Side-chain replacements in a nanobody against a BLUF domain-containing protein

The target, a BLUF domain-containing protein from Lacimicrobium: MTQQRLYQLIYISDATGPVTQTILDDIAIQAKIYNAGVQITGRLLATDKHFIQVLEGGKGEVEALMGKISEDKRHHNLRILSRGPVVGREFSQWSMGVKGYLDEQEQQDMIQILNMYGANHSYSEEQVEALYFLIQKA

The starting binder, a nanobody of 117 residues: QVQLAESGGGLVQPGGSLRLSCSASGGIFRFYRMGWYRQAPGKQRELVASIYGSISAITNYADSVKGRFTISRDNVEKRVYLEMNNLKPEDTAVYYCNADNDDDNYWGQGTQVTVSS

Residues are numbered sequentially along each chain, without an antibody numbering scheme. The site on the target includes strand residues Gln8 and Ser82 to Pro85, loop residues Arg5, Val86 to Gly88 and Glu90, and a helical stretch from Glu125 to Lys137. The binder's CDR1 bridges strand and helix, CDR2 meets the loop around Val87 and the far end of the helix, and CDR3 lies near Arg5 and Pro85. A few framework residues also touch the helix.

All structures and binding effects here are computed estimates that only experiments could confirm. Each variant is made from the current lead, initially the starting binder, and is compared with it.

Introduced into the binder's CDR3, Asp102Asn gives an improved predicted affinity. The aspartate only grazes the target's Arg5 and Val86, whereas with asparagine the backbone at this position forms a hydrogen bond to Arg5. Losing a negative charge near an arginine might sound costly, but the binder's Asp103 already supplies a salt bridge there. A neutral neighbor may let the loop settle more closely. The variant becomes the current lead.

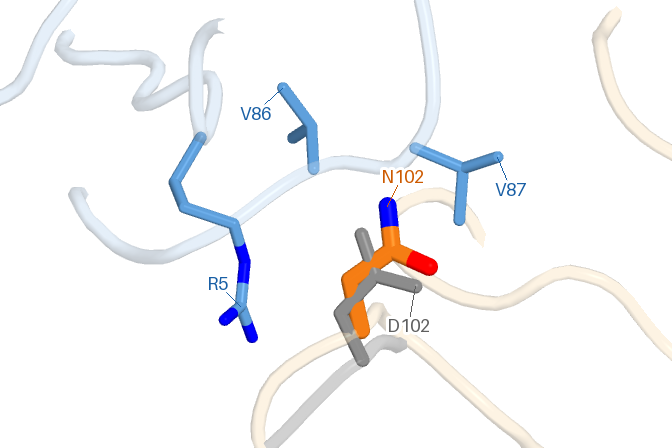
Asp102Asn near the target's Arg5, Val86 and Val87, with the old side chain in gray, the new one in orange and target residues in blue. Here and below, any dashes link polar atoms that lie close in one sampled model; some don't hold up in repeat predictions, and the text doesn't count them.

The Arg33Ile variant's modelled grip on the target is far looser than before. In CDR1, Arg33 rests against the target's Val87, and with isoleucine the binder has no reliable placement. Although isoleucine seems a natural partner for valine, arginine has a long, flexible hydrocarbon stem whose reach a short, branched side chain may lack. Arg33 stays.

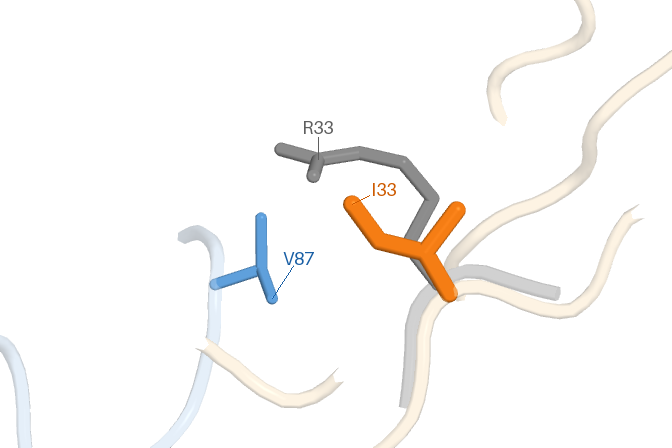
Arg33Ile and the target's Val87.

According to the prediction, the Asn101Asp variant binds the target much worse than the current lead. This CDR3 asparagine lies against the target's Pro85. Aspartate gives up that contact and only brushes Val87, while the binder's Asp103 also loses its packing with Pro85. The two side chains are nearly the same shape, so a likely problem is placing a charge against a nonpolar surface. The replacement is dropped.

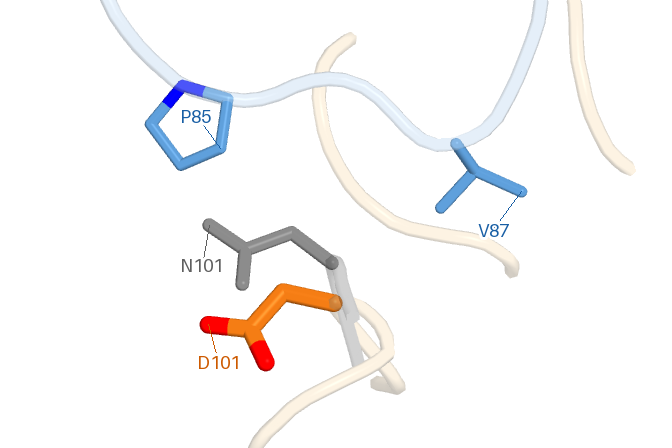
Asn101Asp beside the target's Pro85 and Val87.

Arg30His, in CDR1, seems to enhance affinity in the model. Arginine hydrogen-bonds to the target's Gln8 and Ser82, leans on Glu129 and Tyr132, and forms a salt bridge with Glu129. Histidine gives up the Ser82 bond and the salt bridge, keeps the rest, and hydrogen-bonds to Glu129 through both side chain and backbone.

Its neighbors gain too. The backbones of the binder's Gly27 and Phe29 now bond to the target's Glu125 and Glu129 respectively, and the binder's Ile28 meets the target's Val128. The compact ring probably lets the whole loop approach the helix, which could be worth more than a salt bridge. His30 joins Asn102 in the current lead.

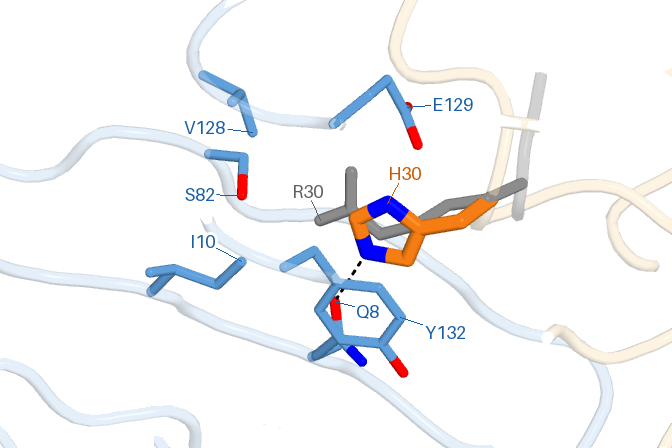
Arg30His among the target's Gln8, Ser82, Val128, Glu129 and Tyr132.

Introduced into this updated binder, Asn101Asp gives a severely compromised predicted affinity. Close packing with the target's Pro85 gives way to glancing contacts with Pro85, Val86 and Val87. The binder's Asn102 gains a hydrogen bond to the Val86 backbone and a contact with Val87, apparently without making up the loss. The same result in two backgrounds strengthens the case against a negative charge here, and Asn101 remains.

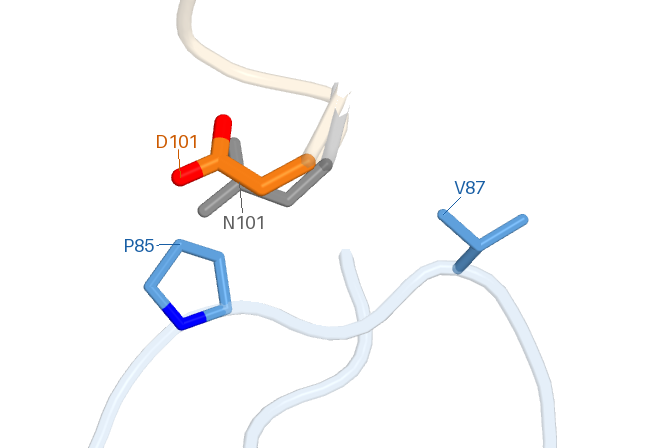
Asn101Asp in the His30 background, with the target's Pro85 and Val87.

The Ser54Pro variant's computed hold on the target is much looser than before. In the current lead, this CDR2 serine bonds through its backbone to the target's Glu90 and through its hydroxyl to Gln136. Proline makes neither bond and instead presses against Glu90, Tyr132 and Phe133.

Elsewhere, the binder's Ile28 and Asn75 gain contacts with the helix, while its Phe29 and Phe31 lose packing with the target's Glu129 and Ser82 respectively. Proline has no backbone NH and restricts the chain's shape, so it may distort the loop and shift the binder. It is not kept.

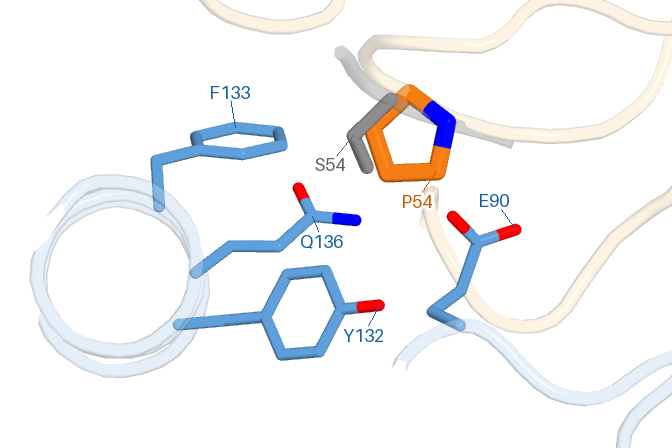
Ser54Pro with the target's Glu90, Tyr132, Phe133 and Gln136.

According to the prediction, the Gly26Gln variant binds better than the current lead. Either residue at this CDR1 position makes only marginal contact with the target's Glu125, so direct contacts do not explain the gain. The differences lie elsewhere: the binder's Ile28, Ile55 and Asn75 gain packing with the target's Glu125, Phe133 and Glu129 respectively, while its Phe29 loses some with Glu129. Replacing a flexible glycine may steady the loop. The current lead now carries Gln26, His30 and Asn102.

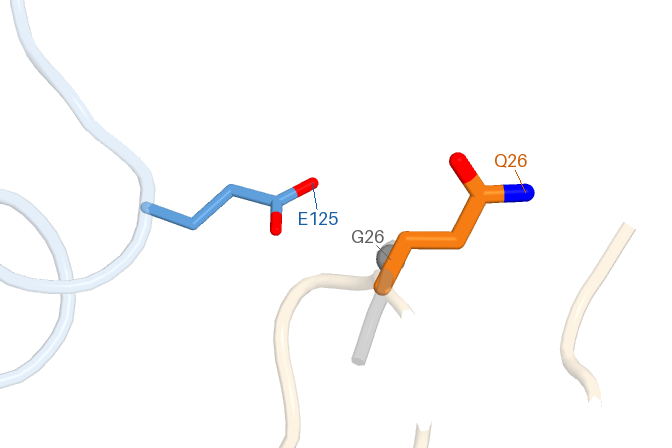
Gly26Gln near the target's Glu125.

His30Arg, a return to the original residue, seems to diminish modelled affinity sharply. Arginine recovers the salt bridge with the target's Glu129 and the bond to Ser82, in place of histidine's hydrogen bonds to Glu129. However, the binder's Gly27 loses its bond to the target's Glu125, and Ile28 comes away from Glu125 and Val128. This supports the idea that the longer side chain holds CDR1 off the helix. His30 is retained.

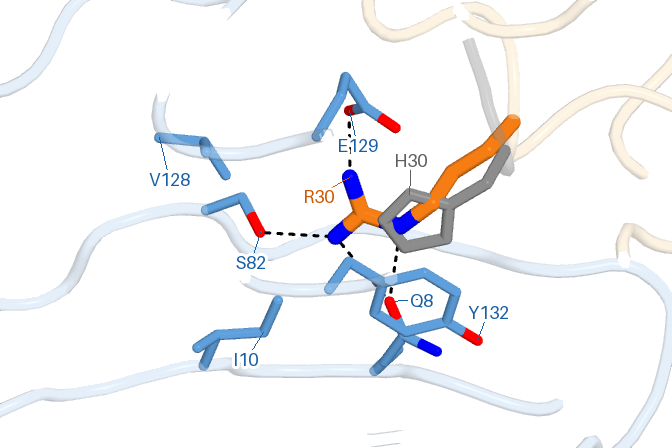
His30Arg among the target's Gln8, Ser82, Val128, Glu129 and Tyr132.

Introduced into CDR1, Phe29Pro gives a greatly compromised predicted affinity. Phe29 contributes a backbone hydrogen bond to the target's Glu129, and the proline variant yields no dependable model of the complex. Proline cannot donate such a bond, which is a plausible cause, although a change in loop shape or the loss of the aromatic ring could also matter. Phe29 stays.

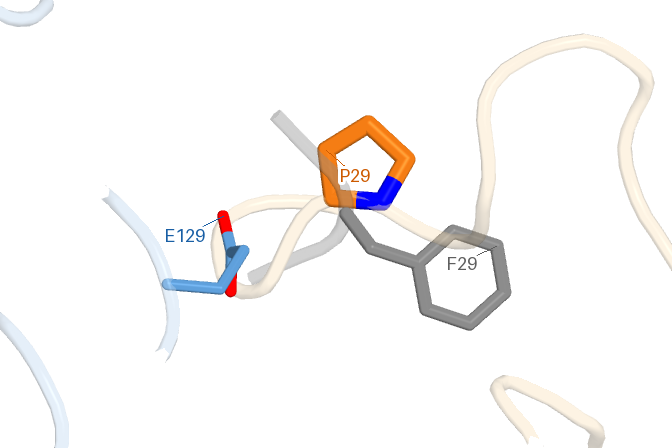
Phe29Pro and the target's Glu129.

The His30Leu variant's predicted grip is far weaker than that of the current lead. Histidine both hydrogen-bonds to the target's Gln8 and Glu129 and fits against Tyr132, whereas leucine leaves the binder's position uncertain. Leucine is of similar size but has no polar side-chain atoms. Taken with the arginine result, this suggests that position 30 needs compactness and hydrogen bonding together, so histidine remains.

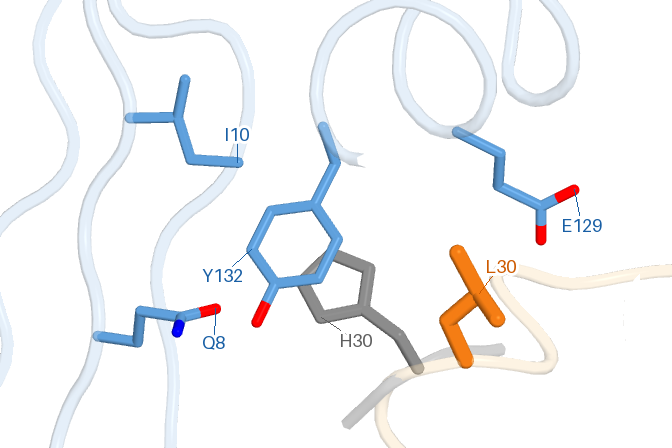
His30Leu with the target's Gln8, Ile10, Glu129 and Tyr132.

According to the prediction, the Tyr52Glu variant binds far worse than the current lead. This CDR2 tyrosine covers the target's Val87 and Gly88 and hydrogen-bonds to their backbone. With glutamate, no convincing bound arrangement emerges. The replacement removes both a broad ring and a hydrogen-bond donor, and it may bring a negative charge too near the target's Glu90. It is discarded.

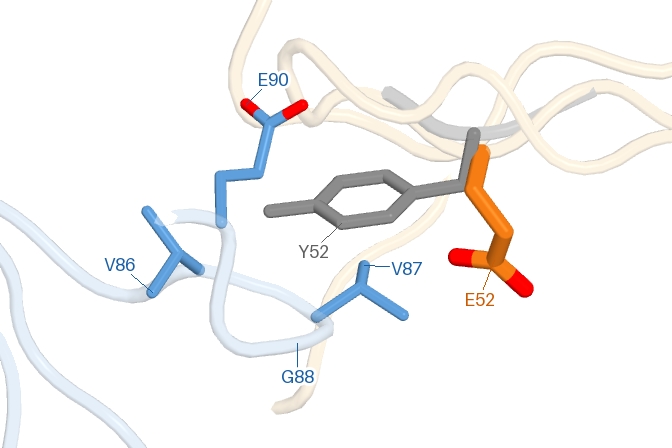
Tyr52Glu laid onto the earlier design's pose, with the target's Val86, Val87, Gly88 and Glu90.

Arg33Thr seems to diminish affinity in the calculation. Where arginine lies firmly against the target's Val87, threonine scarcely reaches it. Threonine and isoleucine are both short and branched near the backbone, and both do worse, which points to a need for length. The contacts do not explain why threonine costs less. Arg33 is kept.

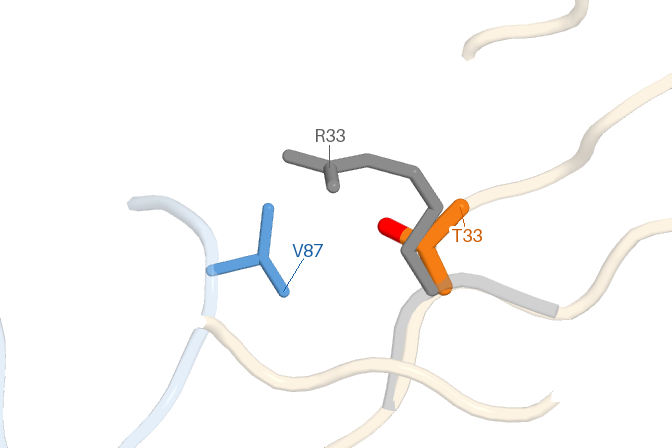
Arg33Thr and the target's Val87.

Introduced into CDR1, Gly27Asp gives a heavily compromised computed affinity. Glycine's backbone bonds to the target's Glu125, while the aspartate variant cannot be placed with any assurance. This part of the helix carries Glu125, Glu126 and Glu129, so charge repulsion is a likely cause. Any side chain might also crowd the helix, and this variant cannot separate the two effects. Gly27 stays.

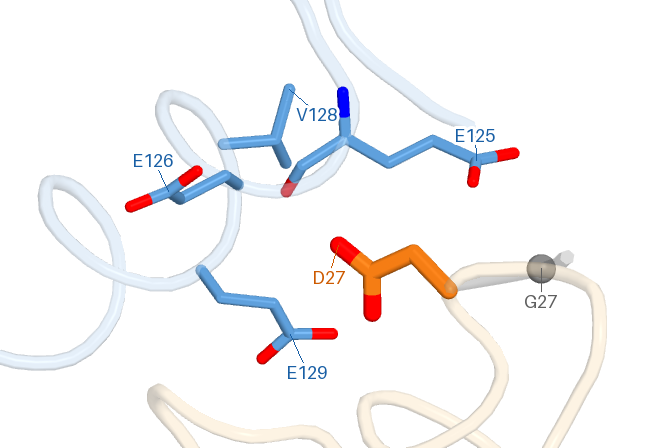
Gly27Asp laid onto the earlier design's pose, with the target's Glu125, Glu126, Val128 and Glu129.

The Ser54Asn variant's modelled grip is about as tight as before. Serine's hydrogen bonds to the target's Glu90 and Gln136 disappear, and asparagine only skims those residues and Phe133. These bonds therefore appear dispensable, which suggests that proline's large penalty owes more to its rigid ring than to the missing bonds. With no clear gain, the current lead keeps serine.

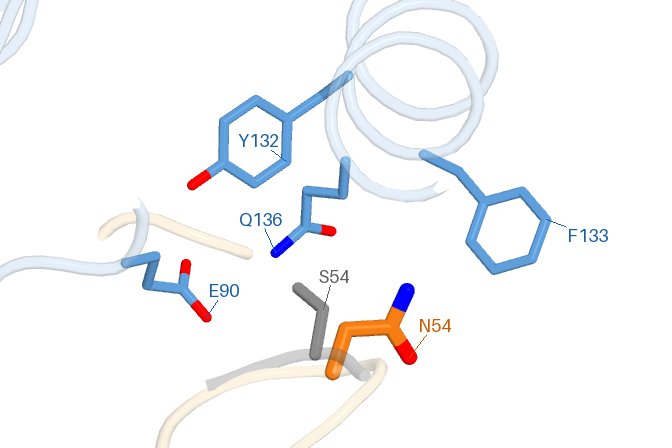
Ser54Asn with the target's Glu90, Tyr132, Phe133 and Gln136.

According to the prediction, the Asn102Asp variant, which restores the starting residue, binds worse than the current lead. The backbone bond to the target's Arg5 fades to a faint contact. The binder's Asn101 gains a bond to the target's Pro85 backbone, and its Val76 trades the target's Glu126 for Phe133, while its Ile55 and Asn75 lose helix contacts. The exchange thus favors asparagine in both directions, and Asn102 remains.

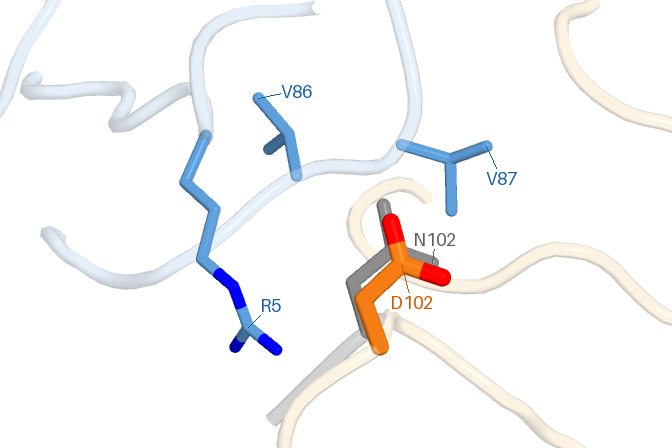
Asn102Asp near the target's Arg5, Val86 and Val87.

Ile55Leu, in CDR2, seems to leave predicted affinity intact. Both isomers nestle against the target's Phe133, Gln136 and Lys137. Leucine adds a backbone hydrogen bond to Gln136, and the binder's Ser54 gains contact with the target's Tyr132, without a clear benefit. This patch appears to accept either branching pattern in a nonpolar side chain. The current lead is unchanged.

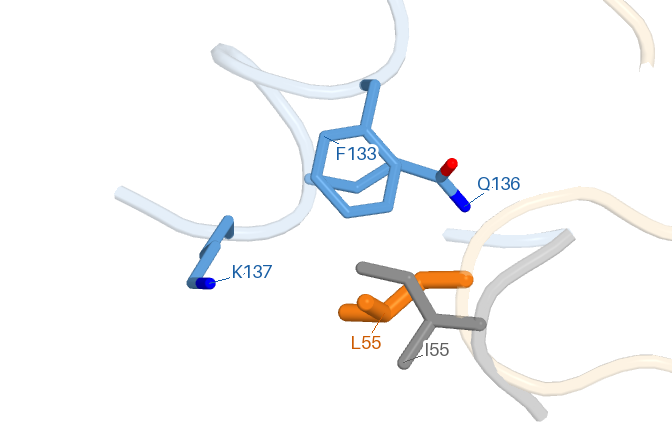
Ile55Leu against the target's Phe133, Gln136 and Lys137.

Introduced into CDR3, Asn101Arg gives a reduced predicted affinity. Arginine preserves the contact with the target's Pro85, but the binder's Asn102 loses its bond to the target's Arg5, and Asp103 no longer lies against Pro85. The larger, charged side chain may displace its neighbors. Since aspartate also does worse, a small neutral residue appears to suit this position, and asparagine stays.

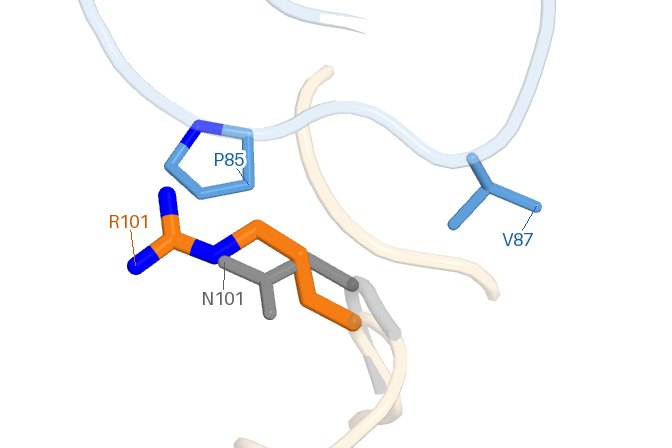
Asn101Arg beside the target's Pro85 and Val87.

The Phe31Glu variant's computed grip on the target is far looser than before. This CDR1 phenylalanine spreads across the target's Gln8, Arg83, Gly84 and Val86, and glutamate gives no trustworthy binding geometry. Even with Arg83 nearby, a carboxylate is probably a poor substitute for a flat, nonpolar ring covering the strand surface. Phe31 is retained.

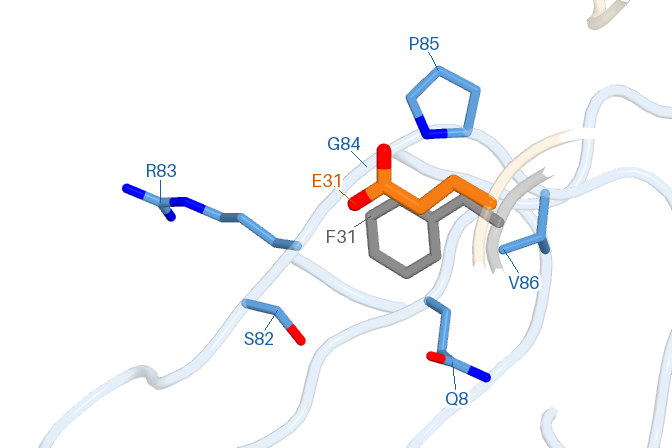
Phe31Glu laid onto the earlier design's pose, with the target's Gln8, Arg83, Gly84 and Val86.

The best design overall is Gly26Gln + Arg30His + Asp102Asn. It is predicted to bind far better than the starting nanobody, and its interface is modelled with confidence.

Its sequence: QVQLAESGGGLVQPGGSLRLSCSASQGIFHFYRMGWYRQAPGKQRELVASIYGSISAITNYADSVKGRFTISRDNVEKRVYLEMNNLKPEDTAVYYCNADNNDDNYWGQGTQVTVSS

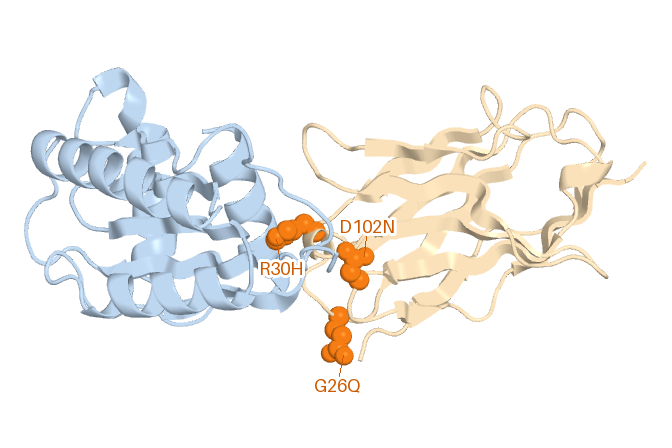
The final complex, with the target in pale blue, the binder in pale orange and the side chains that differ from the start as orange spheres.

For this target, the predictions favor a CDR1 that lies close to the helix, with the backbone of binder residues 27, 29 and 30 bonding to the target's Glu125 and Glu129. Glycine at 27 and a compact, hydrogen-bonding histidine at 30 suit this arrangement, and glutamine at 26 appears to help indirectly. The target's surface from Arg83 to Gly88 favors broad or long binder side chains: phenylalanine at 31, arginine at 33 and tyrosine at 52.

In CDR3, the models prefer neutral asparagines at 101 and 102, beside the target's Pro85 and Arg5. The binder's Asp103 and Lys78 form salt bridges with the target's Arg5 and Glu125 respectively, though neither is tested by replacement. There is more freedom in CDR2, with serine or asparagine at 54 and isoleucine or leucine at 55. The predictions argue against acidic residues at binder positions 27, 31, 52, 101 and 102, proline at 29 or 54, short branched residues at 33, leucine at 30, and arginine at 30 or 101.